A tryptophan on one of the target's strands is the bulkiest residue in a site that mixes greasy side chains with acidic and basic ones. The target is a bacterial alpha-D-phosphohexomutase C-terminal domain-containing protein, possibly just one domain of it, and the binder is a nanobody.

Target sequence: MIQEVYDVVGSFAMGRIDLHITEEIKQTVLANCKAGKYASFGNYTIEKVEDLDGFKFHLGNGEWVMIRASGTEPVLRVYSESSTQEKAEAILQACKHTILA

Starting nanobody: QVQLVESGGGLVQAGGSLRLSCAASGFTFSVWRMEWYRQAPGKEREGVALIESSGHGTRYADSVKGRFTISRDNAKNTVYLQMNSLKPEDTAVYYCNVLALGPDDGFAPYWGQGTQVTVSA

Folding the sequences together gives this model.
Amino acid sequence: MIQEVYDVVGSFAMGRIDLHITEEIKQTVLANCKAGKYASFGNYTIEKVEDLDGFKFHLGNGEWVMIRASGTEPVLRVYSESSTQEKAEAILQACKHTILA
Amino acid sequence: QVQLVESGGGLVQAGGSLRLSCAASGFTFSVWRMEWYRQAPGKEREGVALIESSGHGTRYADSVKGRFTISRDNAKNTVYLQMNSLKPEDTAVYYCNVLALGPDDGFAPYWGQGTQVTVSA
Repeated sequence: MIQEVYDVVGSFAMGRIDLHITEEIKQTVLANCKAGKYASFGNYTIEKVEDLDGFKFHLGNGEWVMIRASGTEPVLRVYSESSTQEKAEAILQACKHTILA
Repeated sequence: QVQLVESGGGLVQAGGSLRLSCAASGFTFSVWRMEWYRQAPGKEREGVALIESSGHGTRYADSVKGRFTISRDNAKNTVYLQMNSLKPEDTAVYYCNVLALGPDDGFAPYWGQGTQVTVSA
């Protein structure tokens, strides 16, 4: 679990989950990200995607979720940021449910 | 290796202006929020401004609103702090900061070494 970092201009919390999956599922998820197949994660609408370092999906209001592949393991690392740890975890679960559905 | 290097500090009379720069390397600068902090002698470090990765979302501490402007140039991996109408109470070491994934795939806060700003009456 990443330690939360707060500043005087706002509060931010980060989340991480490692998805241990088959290589087939890993490559399918990555291909879907590249093809732009995801319009939302649960109730979170995807407003913008940055793909310079994995796939970072901007959800508005400073919230985002990022999917990065492990280069050597059948693992996808999913990261999120929100205003509270509870919201950051909700984003991770919405993303996980969507990409593994 | 994540590196943040601040520059542009100096001595200025009250009412004057300075522009600080923070050159970044060792991470994918364009996808991370950047922040400026300052620390005056005998005080705790405090947040000054932040800018979202796109450059469009900014926030400021109340003490600097209307006088300071944060901006970024993602092509140059650089964040800026334009400081206008400077006051003696703005005297501090100014630091840039990012909470980002480093080359080792771990989230961590990264800090520059700081640049001194001194505002004389």

Every structure and outcome here is computed, and none has been checked by experiment. Numbering runs sequentially along each chain, without an antibody scheme.

At the start, the binder's Trp32 in CDR1 rests on that tryptophan, target Trp64, and on Met66. The binder's Arg33 forms a salt bridge with target Glu81, while CDR3 lies across target Met14, Arg68, Arg77 and Tyr79. Each step makes substitutions in the baseline, the best binder so far, and is judged against it.

The first step combines V31W in CDR1 with E52Q in CDR2, and the binder bearing them is predicted to outperform the starting design. Val31 lies against target Glu50 and makes a backbone hydrogen bond to Lys56. Tryptophan keeps both and spreads over target Asp51 through Gly54, Lys56 and Met66. Position 52 only grazes the target, at Gly62 before and also at Asn61 afterward. Elsewhere, the binder's Ser53 gains a hydrogen bond to target Lys56. The broad indole ring seems the likelier source of the gain, though the substitutions are not tested separately. Both enter the baseline.

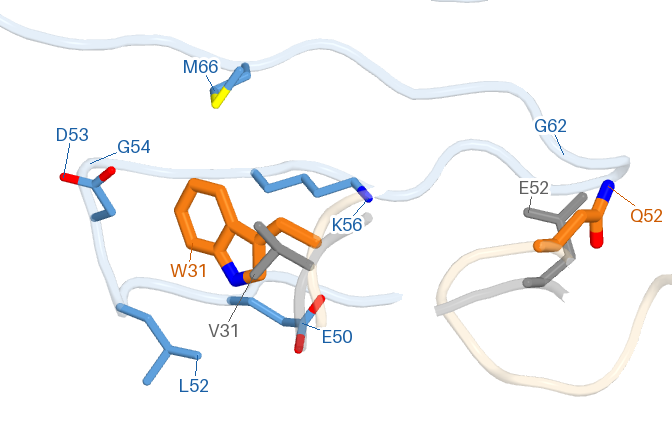
V31W and E52Q near target Glu50, Leu52, Asp53, Lys56 and Gly62, with old side chains gray, new ones orange and target residues blue. Throughout, dashed lines are the polar contacts of just the one model drawn; the description keeps to bonds found in a majority of the models.

Next, G106S in CDR3 likely makes the nanobody a looser binder than the baseline, by prediction. Glycine and serine alike only brush target Arg16, so the contacts do not explain the loss. The loop may need a backbone shape that glycine adopts more easily.

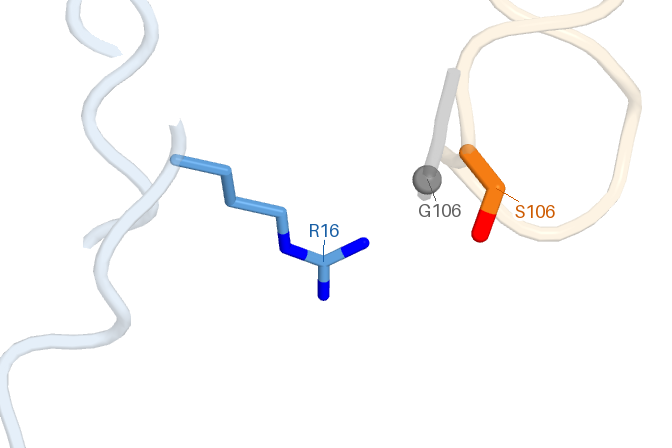
G106S beside target Arg16.

The Q52N mutant is expected to bind the target less avidly than the baseline. The shorter amide trades faint contact with target Asn61 and Gly62 for equally faint contact with Phe12 and Gly62. The binder's Trp31 also loses target Asp51, which hints at an indirect effect without settling the cause. Gln52 stays.

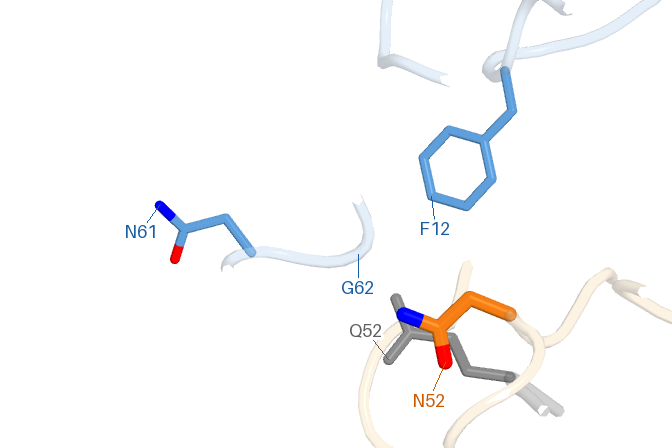
Q52N with target Phe12, Asn61 and Gly62.

The F107L variant, altered in CDR3, probably binds less strongly, according to the modelling. Phe107 sits on target Met14, Gly15 and Tyr79, and leucine reaches only Met14 and Tyr79. The binder's Arg33 also loses target Phe12, although its Gln52 gains a hydrogen bond to the backbone of target Gly62. A flat ring plausibly covers this patch better than a branched chain, since a glycine leaves the target's backbone open to close approach.

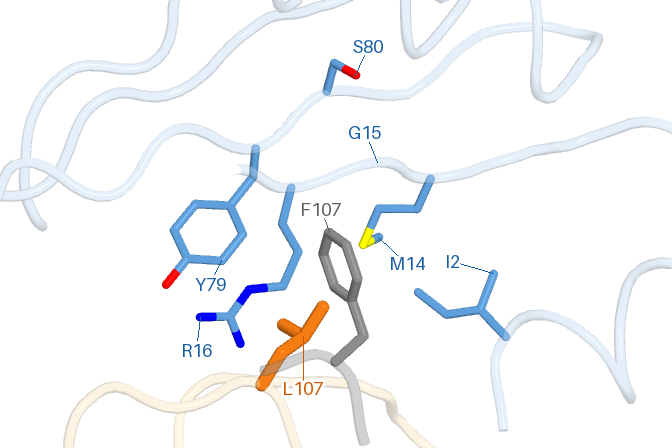
F107L with target Met14, Gly15, Arg16 and Tyr79.

The binder bearing S53Y in CDR2 and L101Y in CDR3 is predicted to fall far below the baseline. The original Ser53 hydrogen-bonds to target Lys56, and Leu101 nestles against target Arg68 and Tyr79. With both tyrosines present, no reliable bound arrangement emerges. Either large ring could crowd the interface, and this step cannot apportion the blame.

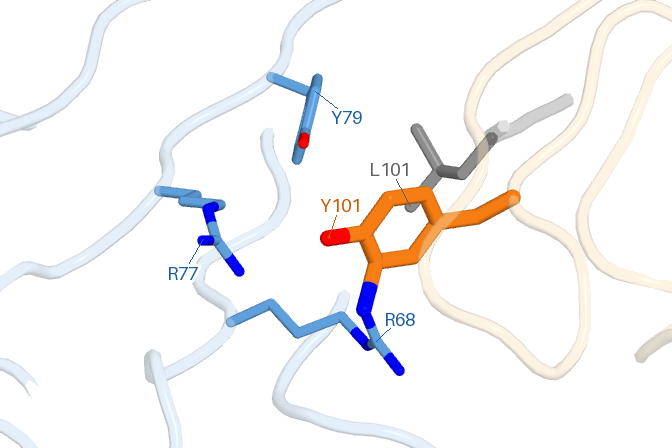
L101Y with target Arg68, Arg77 and Tyr79.

W31F is predicted to make the binder neither tighter nor looser. Phenylalanine gives up target Asp51 and Gly54 but retains Glu50, Leu52, Asp53, Lys56 and Met66, along with the backbone hydrogen bond. This suggests that an aromatic face over the middle of the patch matters more than the indole's extra reach. With nothing gained, the baseline keeps Trp31.

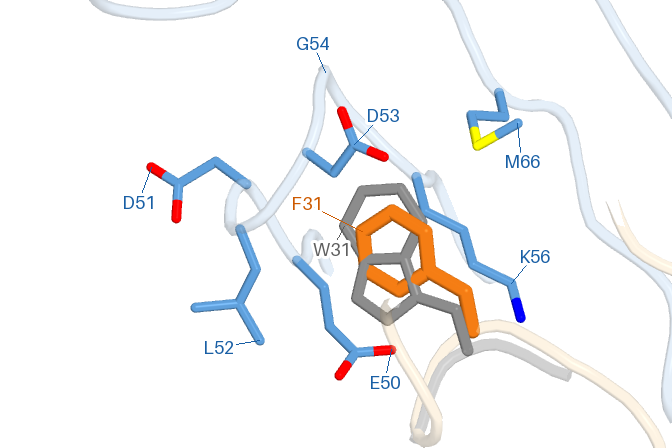
W31F against target Glu50, Leu52, Asp53, Lys56 and Met66.

The L99W mutant, altered in CDR3, is expected to bind about as the baseline does. Leucine touches target Met14, and tryptophan adds Val5. The binder's Arg59 picks up target Val9, but its Glu35 comes up against target Asp7, placing negative charges together. That repulsion may offset the added packing, and Leu99 is retained.

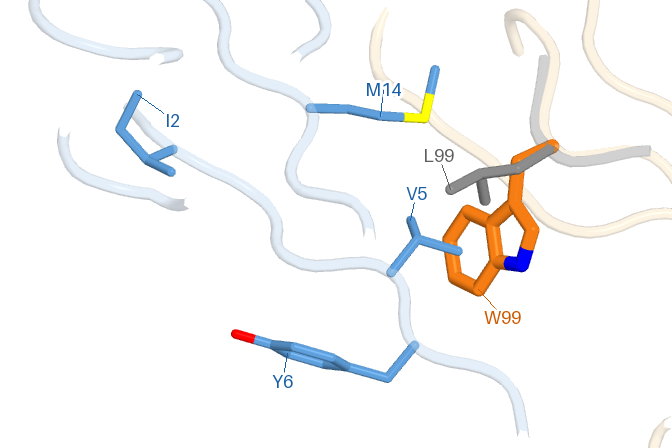
L99W with target Val5, Tyr6 and Met14.

The variant with T28I and W31V, both in CDR1, probably binds less strongly, as modelled. Isoleucine keeps the threonine's contact with target Leu52 and adds Asp53. Valine, however, holds only the backbone hydrogen bond to target Lys56, and all of the tryptophan's packing disappears. The binder's Phe107 also loses target Gly15. The missing ring is the natural suspect, though T28I may contribute.

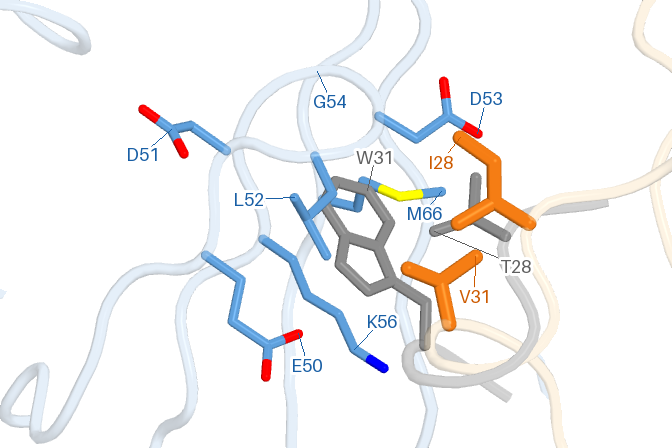
W31V and T28I near target Glu50 through Gly54, Lys56 and Met66.

The binder bearing S53E is predicted to perform like the baseline. Serine's hydrogen bond to target Lys56 becomes a salt bridge, but the new carboxylate also sits near target Glu81. Attraction and repulsion may roughly cancel, a reminder to check all the neighbours of an added charge. Ser53 remains.

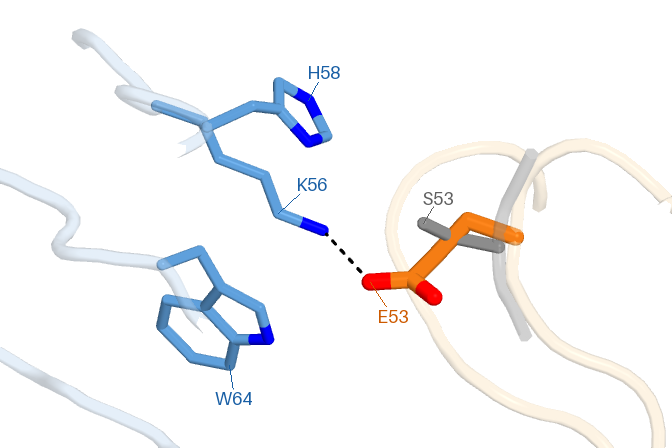
S53E with target Lys56, His58 and Trp64.

Together, T28Q and F107T likely make a far looser binder, the predictions indicate. In the baseline, Thr28 touches target Leu52 and Phe107 covers target Met14, Gly15 and Tyr79. The variant cannot be placed on the target with confidence. A small, polar threonine would be a poor replacement for the ring, in line with the leucine result, but the effect of T28Q cannot be separated out.

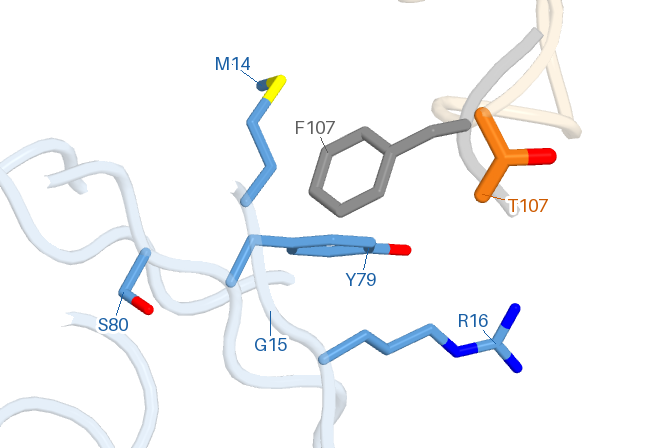
F107T, with the variant laid onto the earlier design's pose, near target Met14, Gly15 and Tyr79.

The mutant combining W31V with L50V in CDR2 is expected to bind less avidly than the baseline. Again Val31 keeps only its backbone hydrogen bond to target Lys56. At position 50, leucine touches target Val9 and Phe12, whereas valine touches just Phe12. Both substitutions remove packing, but the recurrence of W31V in weaker designs points toward the lost ring.

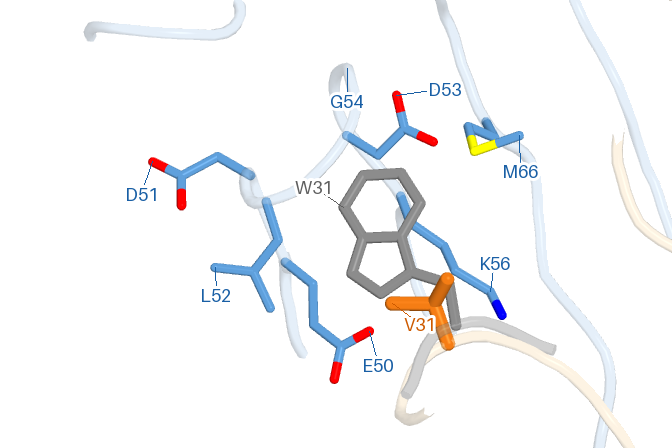
W31V with target Glu50, Leu52, Asp53, Lys56 and Met66.

The D105N variant, altered in CDR3, probably binds more strongly, according to the computation. Asp105 forms salt bridges with target Arg68 and Arg77 and backbone hydrogen bonds to Arg16 and Tyr79. Asparagine hydrogen-bonds to Arg68, still lies against Arg77 and keeps the backbone bond to Tyr79. Giving up salt bridges looks costly, so the contacts alone do not explain the gain. One possibility is that a neutral amide sheds its water more cheaply than a carboxylate while filling the same space. Asn105 joins the baseline.

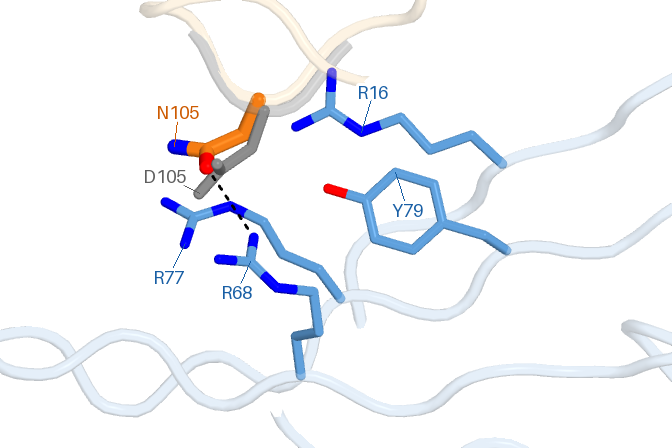
D105N among target Arg16, Arg68, Arg77 and Tyr79.

The binder bearing N105D and P109D, both in CDR3, is predicted to underperform this new baseline. Asp105 recovers its salt bridges to target Arg68 and Arg77. Pro109 has no lasting contact, and its replacement merely skims target Tyr6. The binder's Phe107 gains target Arg16, while its Trp32 loses target Trp64. The outcome agrees with a preference for asparagine at 105, although removing proline may also loosen the loop.

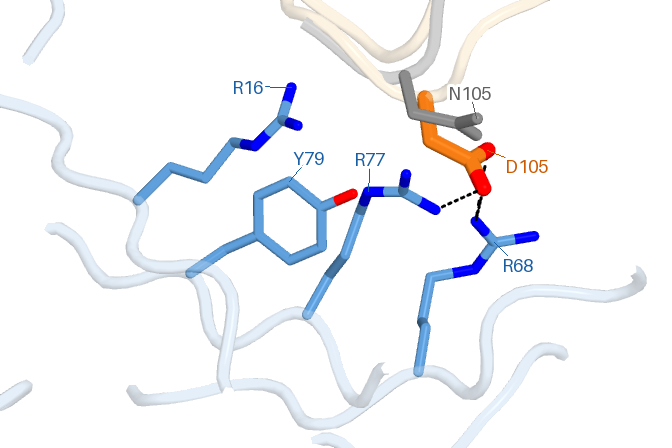
N105D with target Arg16, Arg68, Arg77 and Tyr79.

F107L, now on the baseline carrying Asn105, is predicted to make a much looser binder. In place of the ring's contacts with target Met14, Gly15 and Tyr79, there is no dependable bound structure at all. Leucine has now fallen short in both backgrounds, so hydrophobicity alone does not appear to be enough here.

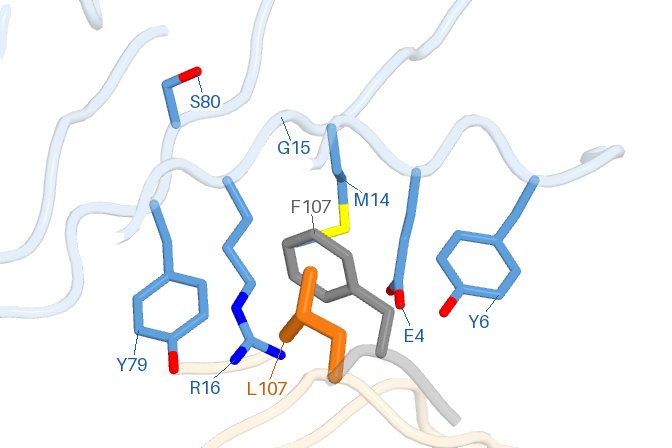
F107L near target Met14, Gly15, Arg16 and Tyr79.

The W31V and N105G double mutant is expected to bind far less avidly than the baseline. It removes the ring covering target Glu50 through Lys56 and Met66, as well as the amide that meets target Arg68 and Arg77. No trustworthy complex is obtained. Weakening CDR1 and CDR3 at once may leave too little to hold the binder in place, though each one's share is unknown.

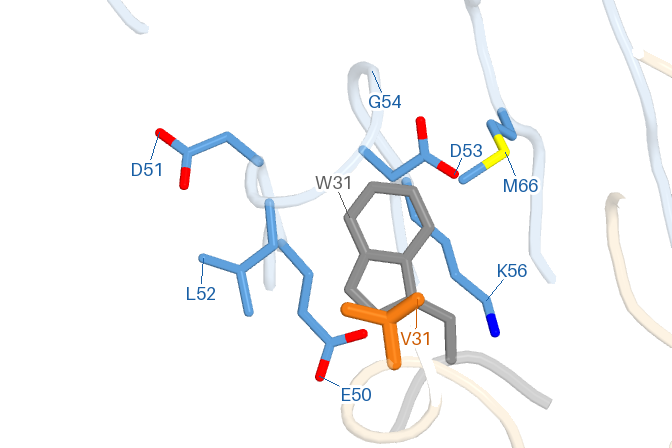
W31V beside target Glu50 through Gly54, Lys56 and Met66.

The N105W variant probably binds much less strongly, as modelled. Tryptophan lies against target Arg68 and Arg77 and keeps the backbone bond to Tyr79, but the hydrogen bond to Arg68 is gone. The binder's Tyr37 gains a hydrogen bond to the backbone of target Val5, without rescuing the design. Although aromatic rings often stack well on arginine, this spot seems to suit a compact polar group.

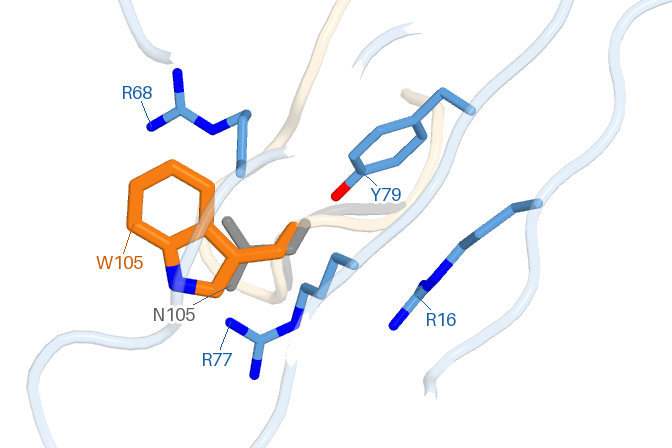
N105W with target Arg16, Arg68, Arg77 and Tyr79.

The binder bearing L101Y alone is predicted to do far worse than the baseline. Leucine fits against target Arg68 and Tyr79. Tyrosine keeps Arg68 but leaves Tyr79 for Asp53, touching it and hydrogen-bonding to its backbone. The whole binder shifts, and its Trp32 loses target Trp64. The longer side chain apparently cannot fit without displacing its neighbours, and it could by itself account for the earlier result with S53Y.

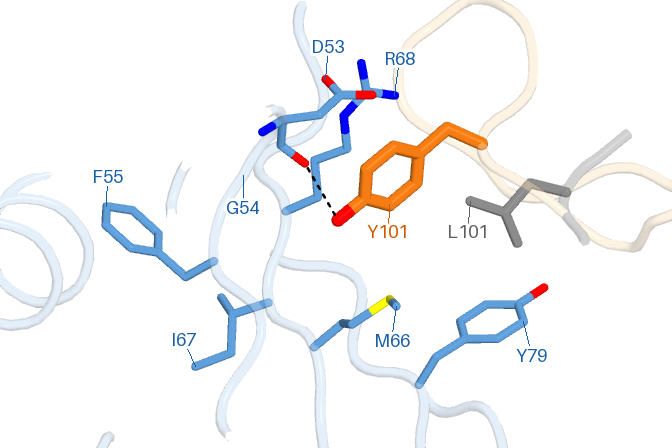
L101Y with target Asp53, Met66, Arg68 and Tyr79.

L50T likely makes the nanobody a tighter binder than the baseline, by prediction. Leucine touches target Val9 and Phe12, while threonine keeps only Phe12, so the contacts offer no clear reason for the gain. A smaller, more polar side chain may sit more comfortably beside this target loop. Valine has the same contact but appears only alongside W31V, so size and polarity cannot be disentangled. Thr50 is carried forward.

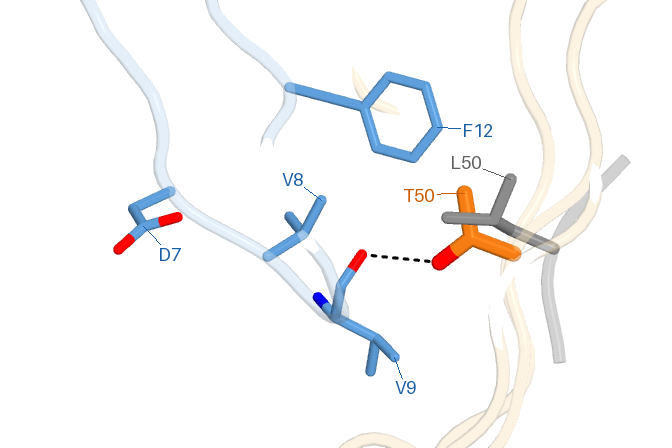
L50T with target Asp7, Val8, Val9 and Phe12.

The best design overall carries V31W, L50T, E52Q and D105N. It is predicted to bind far better than the starting nanobody, though confidence in its modelled interface is only moderate.

Final nanobody: QVQLVESGGGLVQAGGSLRLSCAASGFTFSWWRMEWYRQAPGKEREGVATIQSSGHGTRYADSVKGRFTISRDNAKNTVYLQMNSLKPEDTAVYYCNVLALGPDNGFAPYWGQGTQVTVSA

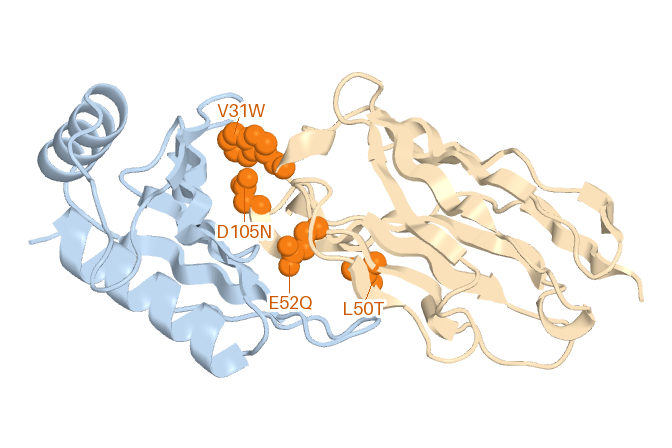
The whole final complex, with the target pale blue, the binder pale orange and side chains that differ from the start as orange spheres.

For this target, the predictions favor an aromatic ring at each of two binder positions. Tryptophan or phenylalanine at 31 covers the target's Glu50 to Lys56 stretch and Met66, and phenylalanine at 107 lies over target Met14, Gly15 and Tyr79. They also favor leucine at 101 against target Arg68 and Tyr79, and a compact, neutral asparagine at 105 beside target Arg68 and Arg77. The binder's Trp32 on target Trp64 and Met66, and its Arg33 paired with target Glu81, persist in the final design, though neither is tested by substitution.

Around this core, the predictions prefer threonine to leucine at binder position 50, glutamine to asparagine at 52 and glycine to serine at 106. Position 53 tolerates serine or glutamate, and 99 tolerates leucine or tryptophan, with each alternative bringing like charges together and yielding no gain. The things to avoid are small side chains in place of the rings at 31 and 107, bulky aromatics at 101 and 105, and the assumption that another salt bridge or more contact must improve predicted binding.